# Nanobody variants against protein YrbB

The target is protein YrbB from Gammaproteobacteria: MSDLFSIQFDKDAQLFRVSGELTLESASAVMAETETLFDTKSELDIDLAGVSRADSASLALLITWMRQAKQSEKTISFRNLPNQMRAIAGASGLDEFLPIQ

The starting nanobody, numbered sequentially along its chain: QVQLQESGGGLVQPGGSLRLSCAASGFTLSEEYMYWVRQAPEKGLEWVSTITSKTGNTYYKESVKGRFTVSRDNAKNTLYLQMNSLKPEDAAQYYCATLIWRNDELADFYRGQGTQVTVSS

The two are predicted to dock like this:
């Protein structure tokens, strides 16, 4: 549902601000929204400070975004990962290659 | 077999410059996104810069933007990092890295052994 998450471009900060839930339940809807939302920018700076709930699907989303950025020759980086996402990334070994600001 | 070999590190004074090199083998460097990452003692890996595959567009961690420049020489299959105006906080082991996708869901991360950059006042 659209009230599980929000992703908006902040023109002043030049960031995509993500809020709400990045979970198995929300992941396909998040992917659908970001497919068109990210098309307008060549530099994707993703602010995750507003993420309130995350599971392993949240990191699968980040990896999917990295693959899509590569396919479209876009740059991508992430900032303000919540502690739960950092912990999952560390346990999975993913923190070594995520471009984190 | 994918291999990455960094070189060019050393000791430099604050404000100085160094140029790092990363020789790649086992893949075509210009077909992959390439990254520079670094690790200070007792810290995790920190992303520094990205160069894209087809267009060669570059992107930098904010703390190094304007001071560091990533580039490549496709004929030599080699990646470079020009580091100017070096600061003590830039001191770290520097690695070049890449993420090579095996399919839509799986990727392998590769990096070299690194090269040490030391900045001493």
């Amino acid at each position: 549902m659209s009230d599980l998450f929000s992703i908006q471009f902040d023109k002043d900060a030049q960031l995509f601000r993500v809020s709400g839930e990045l979970t198995l339940e929300s992941a396909s809807a998040v992917m659908a929204e970001t497919e068109t939302l990210f098309d307008t920018k060549s530099e994707l700076d993703i602010d995750l400070a507003g993420v309130s709930r995350a599971d392993s699907a949240s990191l699968a989303l980040l990896i999917t975004w990295m693959r899509q950025a590569k396919q479209s020759e876009k740059t991508i980086s992430f900032r303000n990962l919540p502690n739960q996402m950092r912990a999952i990334a560390g346990a999975s070994g993913l923190d070594e290659f995520l471009p984190i600001q | 077999q994918v291999q990455l070999q960094e070189s060019g590190g050393g000791l430099v004074q604050p404000g100085g410059s160094l140029r790092l090199s990363c020789a790649a083998s086992g893949f075509t460097l210009s077909e992959e996104y390439m990254y520079w990452v670094r690790q200070a003692p007792e810290k995790g890996l920190e992303w520094v810069s990205t160069i894209t595959s087809k267009t060669g567009n570059t992107y930098y961690k904010e703390s190094v933007k304007g001071r560091f420049t990533v580039s490549r020489d496709n004929a030599k299959n080699t990646l470079y990092l020009q580091m100017n105006s070096l600061k003590p906080e830039d001191a770290a082991q520097y690695y070049c890295a890449t993420l090579i996708w095996r399919n839509d869901e799986l990727a392998d991360f590769y990096r070299g052994q690194g090269t040490q950059v030391t900045v001493s006042s």

Every structure and outcome here is a prediction, untested by experiment.

## L99W

We begin with L99W in CDR3, which is predicted to be strongly deleterious. The original leucine rests against the target's F97, while the tryptophan variant cannot be placed reliably. Both side chains are hydrophobic, so the likely problem is size.

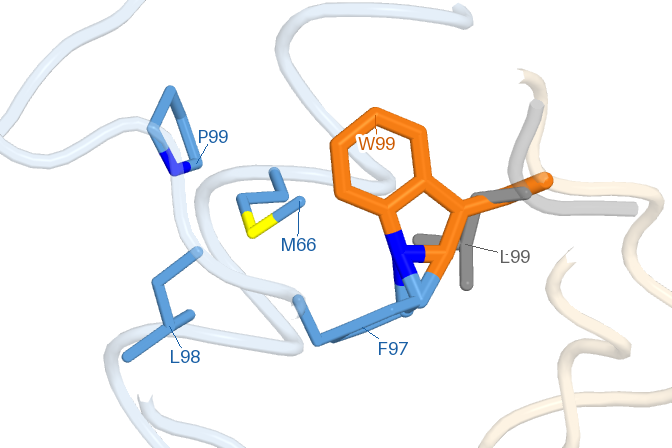
L99W near target M66, F97, L98 and P99, with the old side chain gray, the new one orange and target residues blue. Throughout, dashed lines are the polar contacts of just the one model drawn; only those that persist from model to model count as bonds in the text.

## Y33D+Y59F+F109L

With Y33D+Y59F+F109L, the modelled interface deteriorates badly, and no convincing arrangement remains. Beforehand, the binder's Y33 hydrogen-bonds to the target backbone at A69 and K74, Y59 bonds to target S77, and F109 lies against target E96 and F97. All three CDRs change together, so we cannot apportion blame.

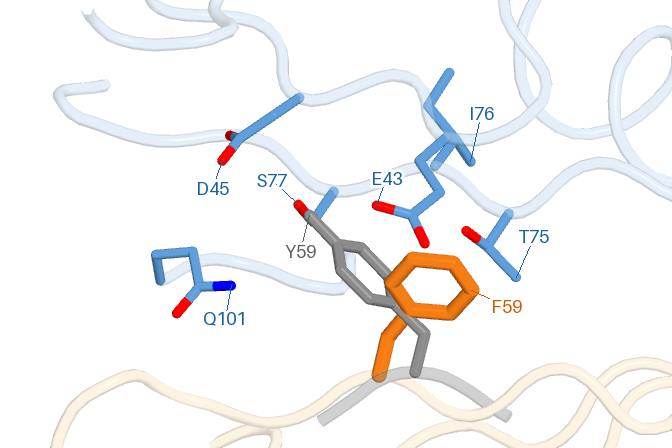
Y59F beside target T75, I76 and S77.

## S53N

S53N, in CDR2, comes out far behind the start in the prediction. Serine hydrogen-bonds to the target's E73 through both backbone and side chain. Asparagine is also polar, but perhaps too long for this spot; the model offers no dependable pose to check.

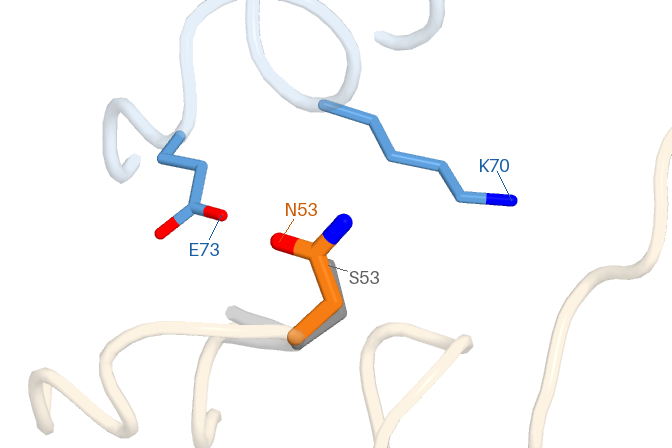
S53N with target K70 and E73.

## E32M+T55V+G56P

Next is E32M+T55V+G56P, which is expected to hurt greatly and leaves the binding mode uncertain. Methionine cannot keep the salt bridge from CDR1 to target K70, valine lacks the hydroxyl that bonds to target E73, and proline restricts the CDR2 backbone. Any of these could contribute.

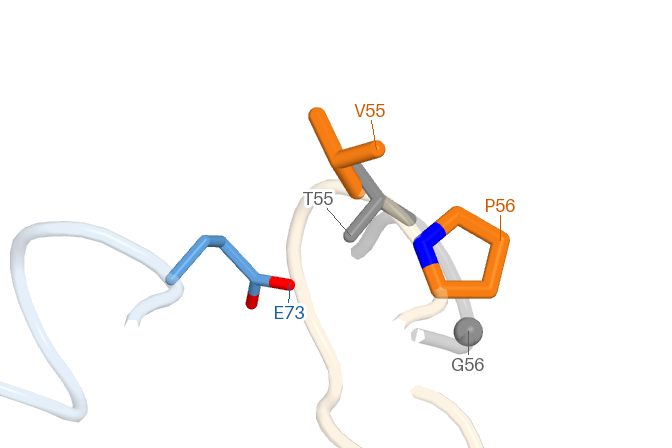
T55V+G56P near target E73, with the variant laid onto the earlier design's pose.

## W101F

The modelled interaction gets weaker with W101F. This CDR3 tryptophan spreads across I63, M66, R67 and K70 on a target helix. Phenylalanine loses I63 while keeping the others, which suggests that the reach of the larger ring matters.

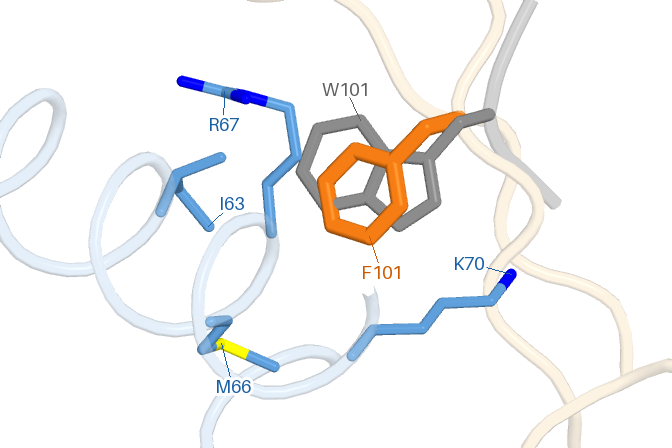
W101F against target I63, M66, R67 and K70.

## S53R

S53R is predicted to be severely deleterious. A positive charge near the target's E73 might sound attractive, yet no reliable complex emerges. Arginine probably cannot fit where the small serine makes its hydrogen bonds.

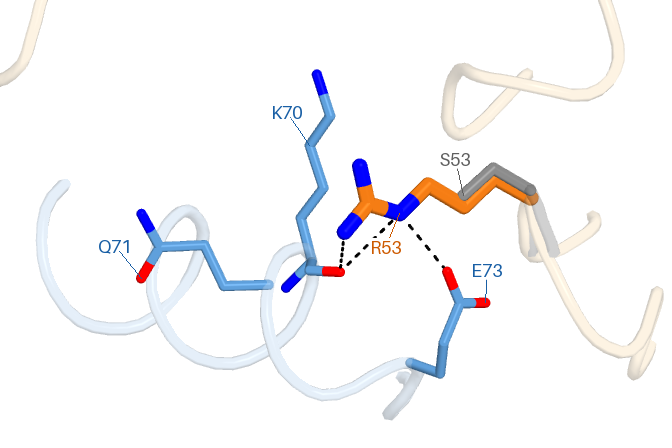
S53R near target K70, Q71 and E73.

## S53T

S53T comes out behind in the prediction, so the start is still the running best. Threonine keeps serine's bonds to target E73, but the binder's T55 loses its backbone bond to that glutamate, and contacts shift farther along the chain. The extra methyl group may nudge the loop out of alignment.

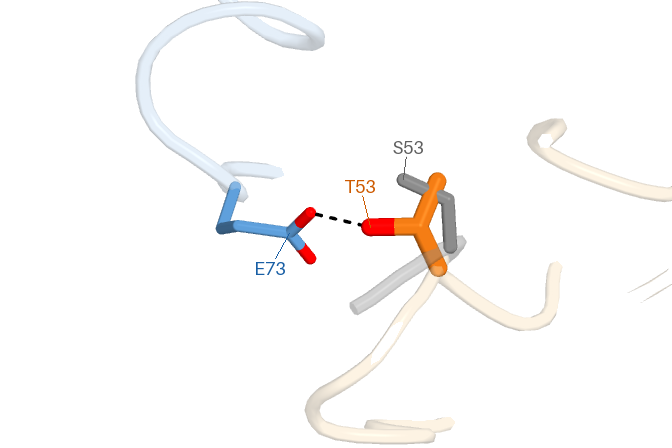
S53T beside target E73.

## D104G

With D104G in CDR3, the modelled interface improves greatly, and this becomes the running best. Either residue bonds to target R67 through its backbone; elsewhere, the binder's Y59 trades a bond to target S77 for one to the I76 backbone. These contacts do not explain so large a gain, though glycine may let the loop settle with less strain.

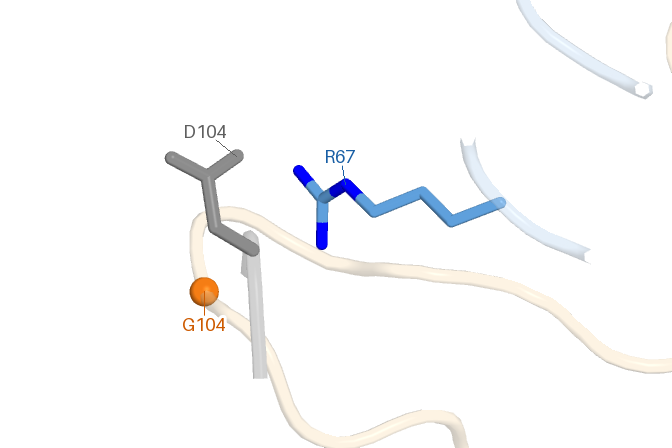
D104G with target R67.

## L29F+T55K+D108G

Adding L29F+T55K+D108G is predicted to be beneficial, and we carry all three forward. Binder positions 29 and 108 make no lasting target contact before or after. Lysine gives up threonine's side-chain bond to target E73, but keeps the backbone bond and lies against the glutamate, where its charge may help. The binder's E31 also gains a backbone bond to target K70, while Y59 lets go of target I76. No single change can take the credit.

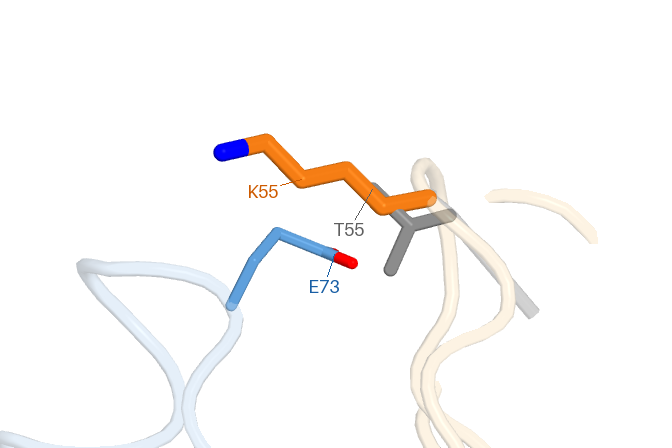
T55K next to target E73.

## T52M+T58Q+F109W

T52M+T58Q+F109W falls far behind the running best in the prediction. Methionine loses threonine's hydrogen bond to target E73, and the neighboring binder residue S53 loses its backbone bond there too. Position 58 has little contact either way, and tryptophan at 109 still meets target E96 and F97. That makes the disturbed grip on E73 a plausible, though unisolated, cause.

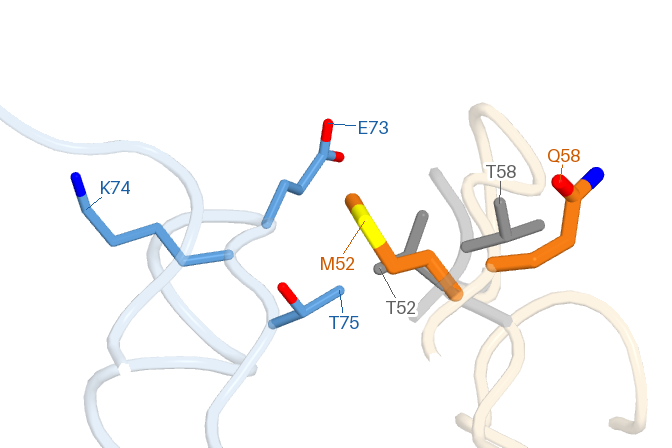
T52M+T58Q near target E73, K74 and T75.

## Y33T+T52P+Y59W

The modelled interaction gets much weaker with Y33T+T52P+Y59W. Threonine only grazes target K70, giving up tyrosine's bonds to the target backbone, and proline cannot donate a hydrogen bond to target E73. Tryptophan still covers target E43 and T75, so the losses at binder positions 33 and 52 look the likelier explanation.

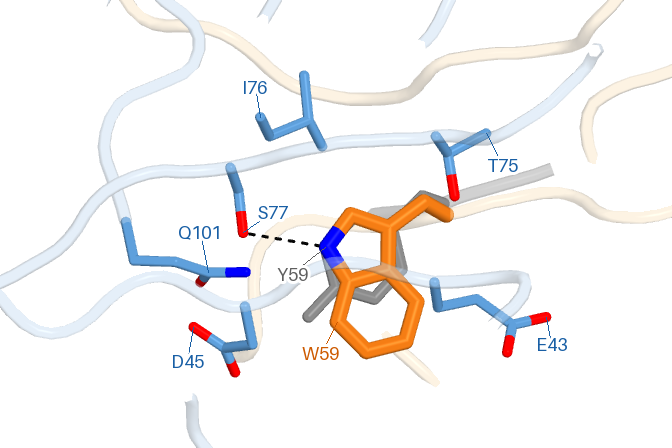
Y59W among target E43, D45, T75 and S77.

## W101R

W101R is expected to hurt badly, and yields no trustworthy pose. The change replaces a broad aromatic ring with a positive charge beside the target's R67 and K70. Lost packing and charge repulsion could both be at work.

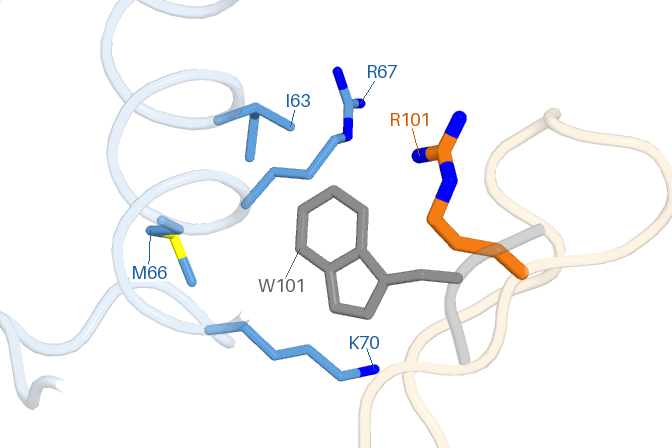
W101R with target I63, M66, R67 and K70.

## W101D

Under W101D, the modelled interface deteriorates sharply. Aspartate does form a salt bridge with target R67, but abandons tryptophan's contacts with I63, M66 and K70. A charge pair apparently cannot replace that much nonpolar coverage.

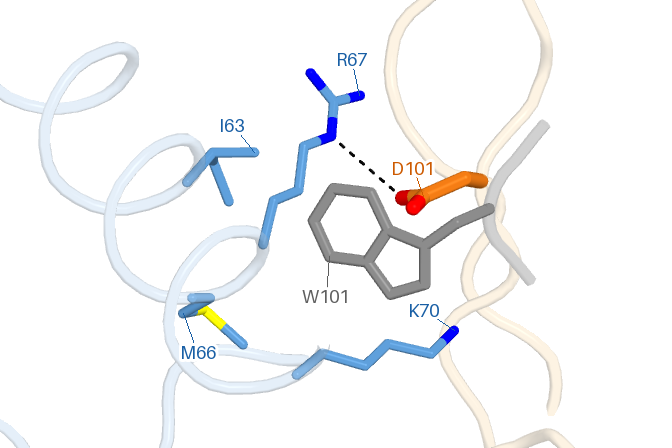
W101D beside target I63, M66, R67 and K70.

## E31L+K55H+W101E

E31L+K55H+W101E is predicted to be strongly deleterious. Glutamate, like aspartate, pairs with target R67 and loses the wider packing along the helix. Binder position 31 also loses its backbone bond to target K70, whereas histidine preserves lysine's contacts with target E73. Losing the tryptophan could be enough, judging by the single changes there.

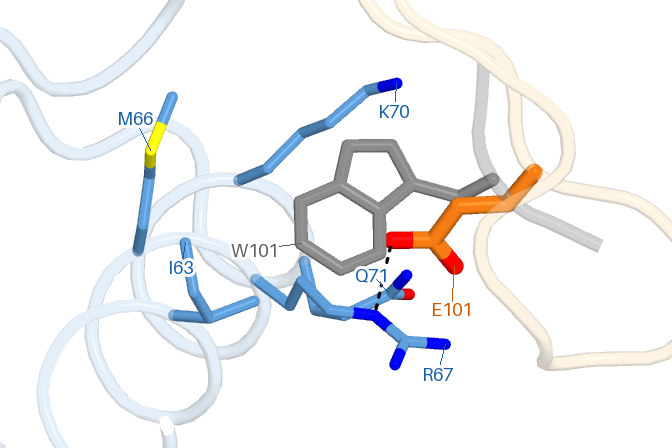
W101E near target I63, M66, R67, K70 and Q71.

## F109L

F109L comes out ahead in the prediction and joins the running best. Phenylalanine touches target E96 and F97; leucine instead meets L94 and F97, a more uniformly hydrophobic pair. The binder's R111 also comes to rest on target F97, perhaps because there is more room. We saw this change fare badly alongside Y33D and Y59F on the starting design, a reminder that a combination says little about each member.

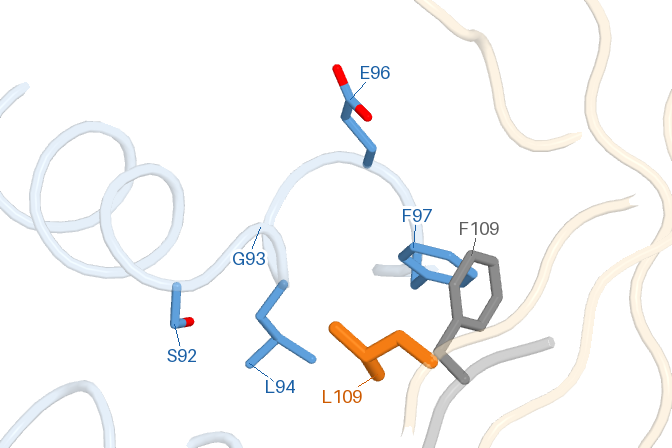
F109L with target L94, E96 and F97.

## Y33V+S53N+L109V

With Y33V+S53N+L109V, the modelled interaction becomes far weaker. Valine at 33 still touches target K70 but makes none of tyrosine's hydrogen bonds, asparagine loses serine's bonds to target E73, and valine at 109 no longer reaches target L94. Each change sheds contacts, so the cost may be shared.

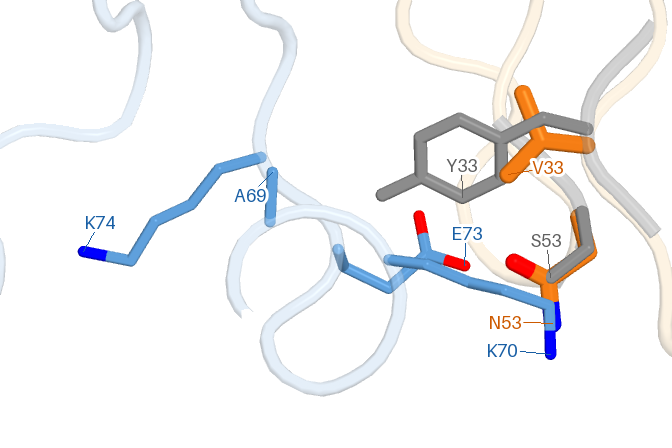
Y33V+S53N near target A69, K70, E73 and K74.

## T52N

T52N is expected to hurt greatly. Asparagine bonds to the backbone of target E73, where threonine bonds to its side chain, and the binder's S53 and N57 each lose a bond to that residue. Binder Y59 gains contacts with target I76 and S77, evidently without compensating. Exact geometry seems to matter here more than polarity alone.

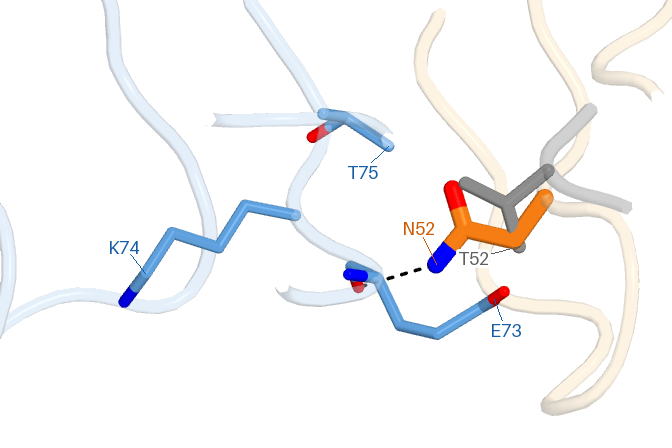
T52N beside target E73, K74 and T75.

## L29F+T55K+D104G+D108G+F109L

The best design overall carries L29F+T55K+D104G+D108G+F109L. It comes out far ahead of the start in the prediction, with a confidently modelled interface.

Its sequence is: QVQLQESGGGLVQPGGSLRLSCAASGFTFSEEYMYWVRQAPEKGLEWVSTITSKKGNTYYKESVKGRFTVSRDNAKNTLYLQMNSLKPEDAAQYYCATLIWRNGELAGLYRGQGTQVTVSS

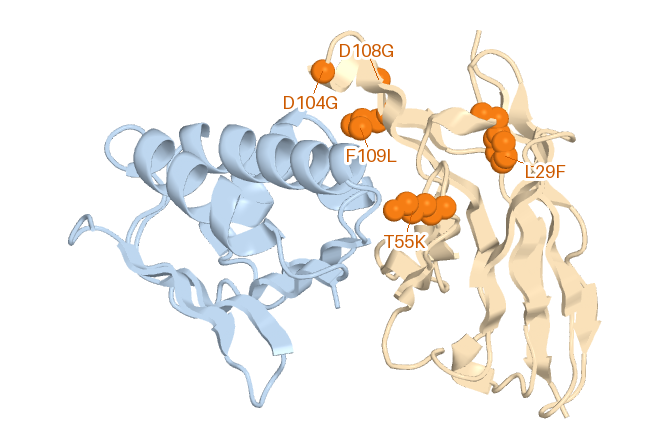
The whole final complex, with the target pale blue, the binder pale orange and side chains that differ from the start as orange spheres.

So what does YrbB want from a binder? The predictions favor a CDR2 loop that surrounds target E73 with hydrogen bonds, using the small hydroxyl side chains of T52 and S53 and the backbone of positions 53 to 55. Nearby, the best design keeps Y33 bonded to the target backbone and E32 paired with target K70, although neither is tested alone.

In CDR3, they favor tryptophan at 101 across the target helix, leucines at 99 and 109 against target F97, and glycine at 104. F29, K55 and G108 are supported only as a group.

They argue against longer or bulkier side chains at binder positions 52 and 53, tryptophan at 99, and a smaller ring or a charge at 101, even when that charge makes a salt bridge.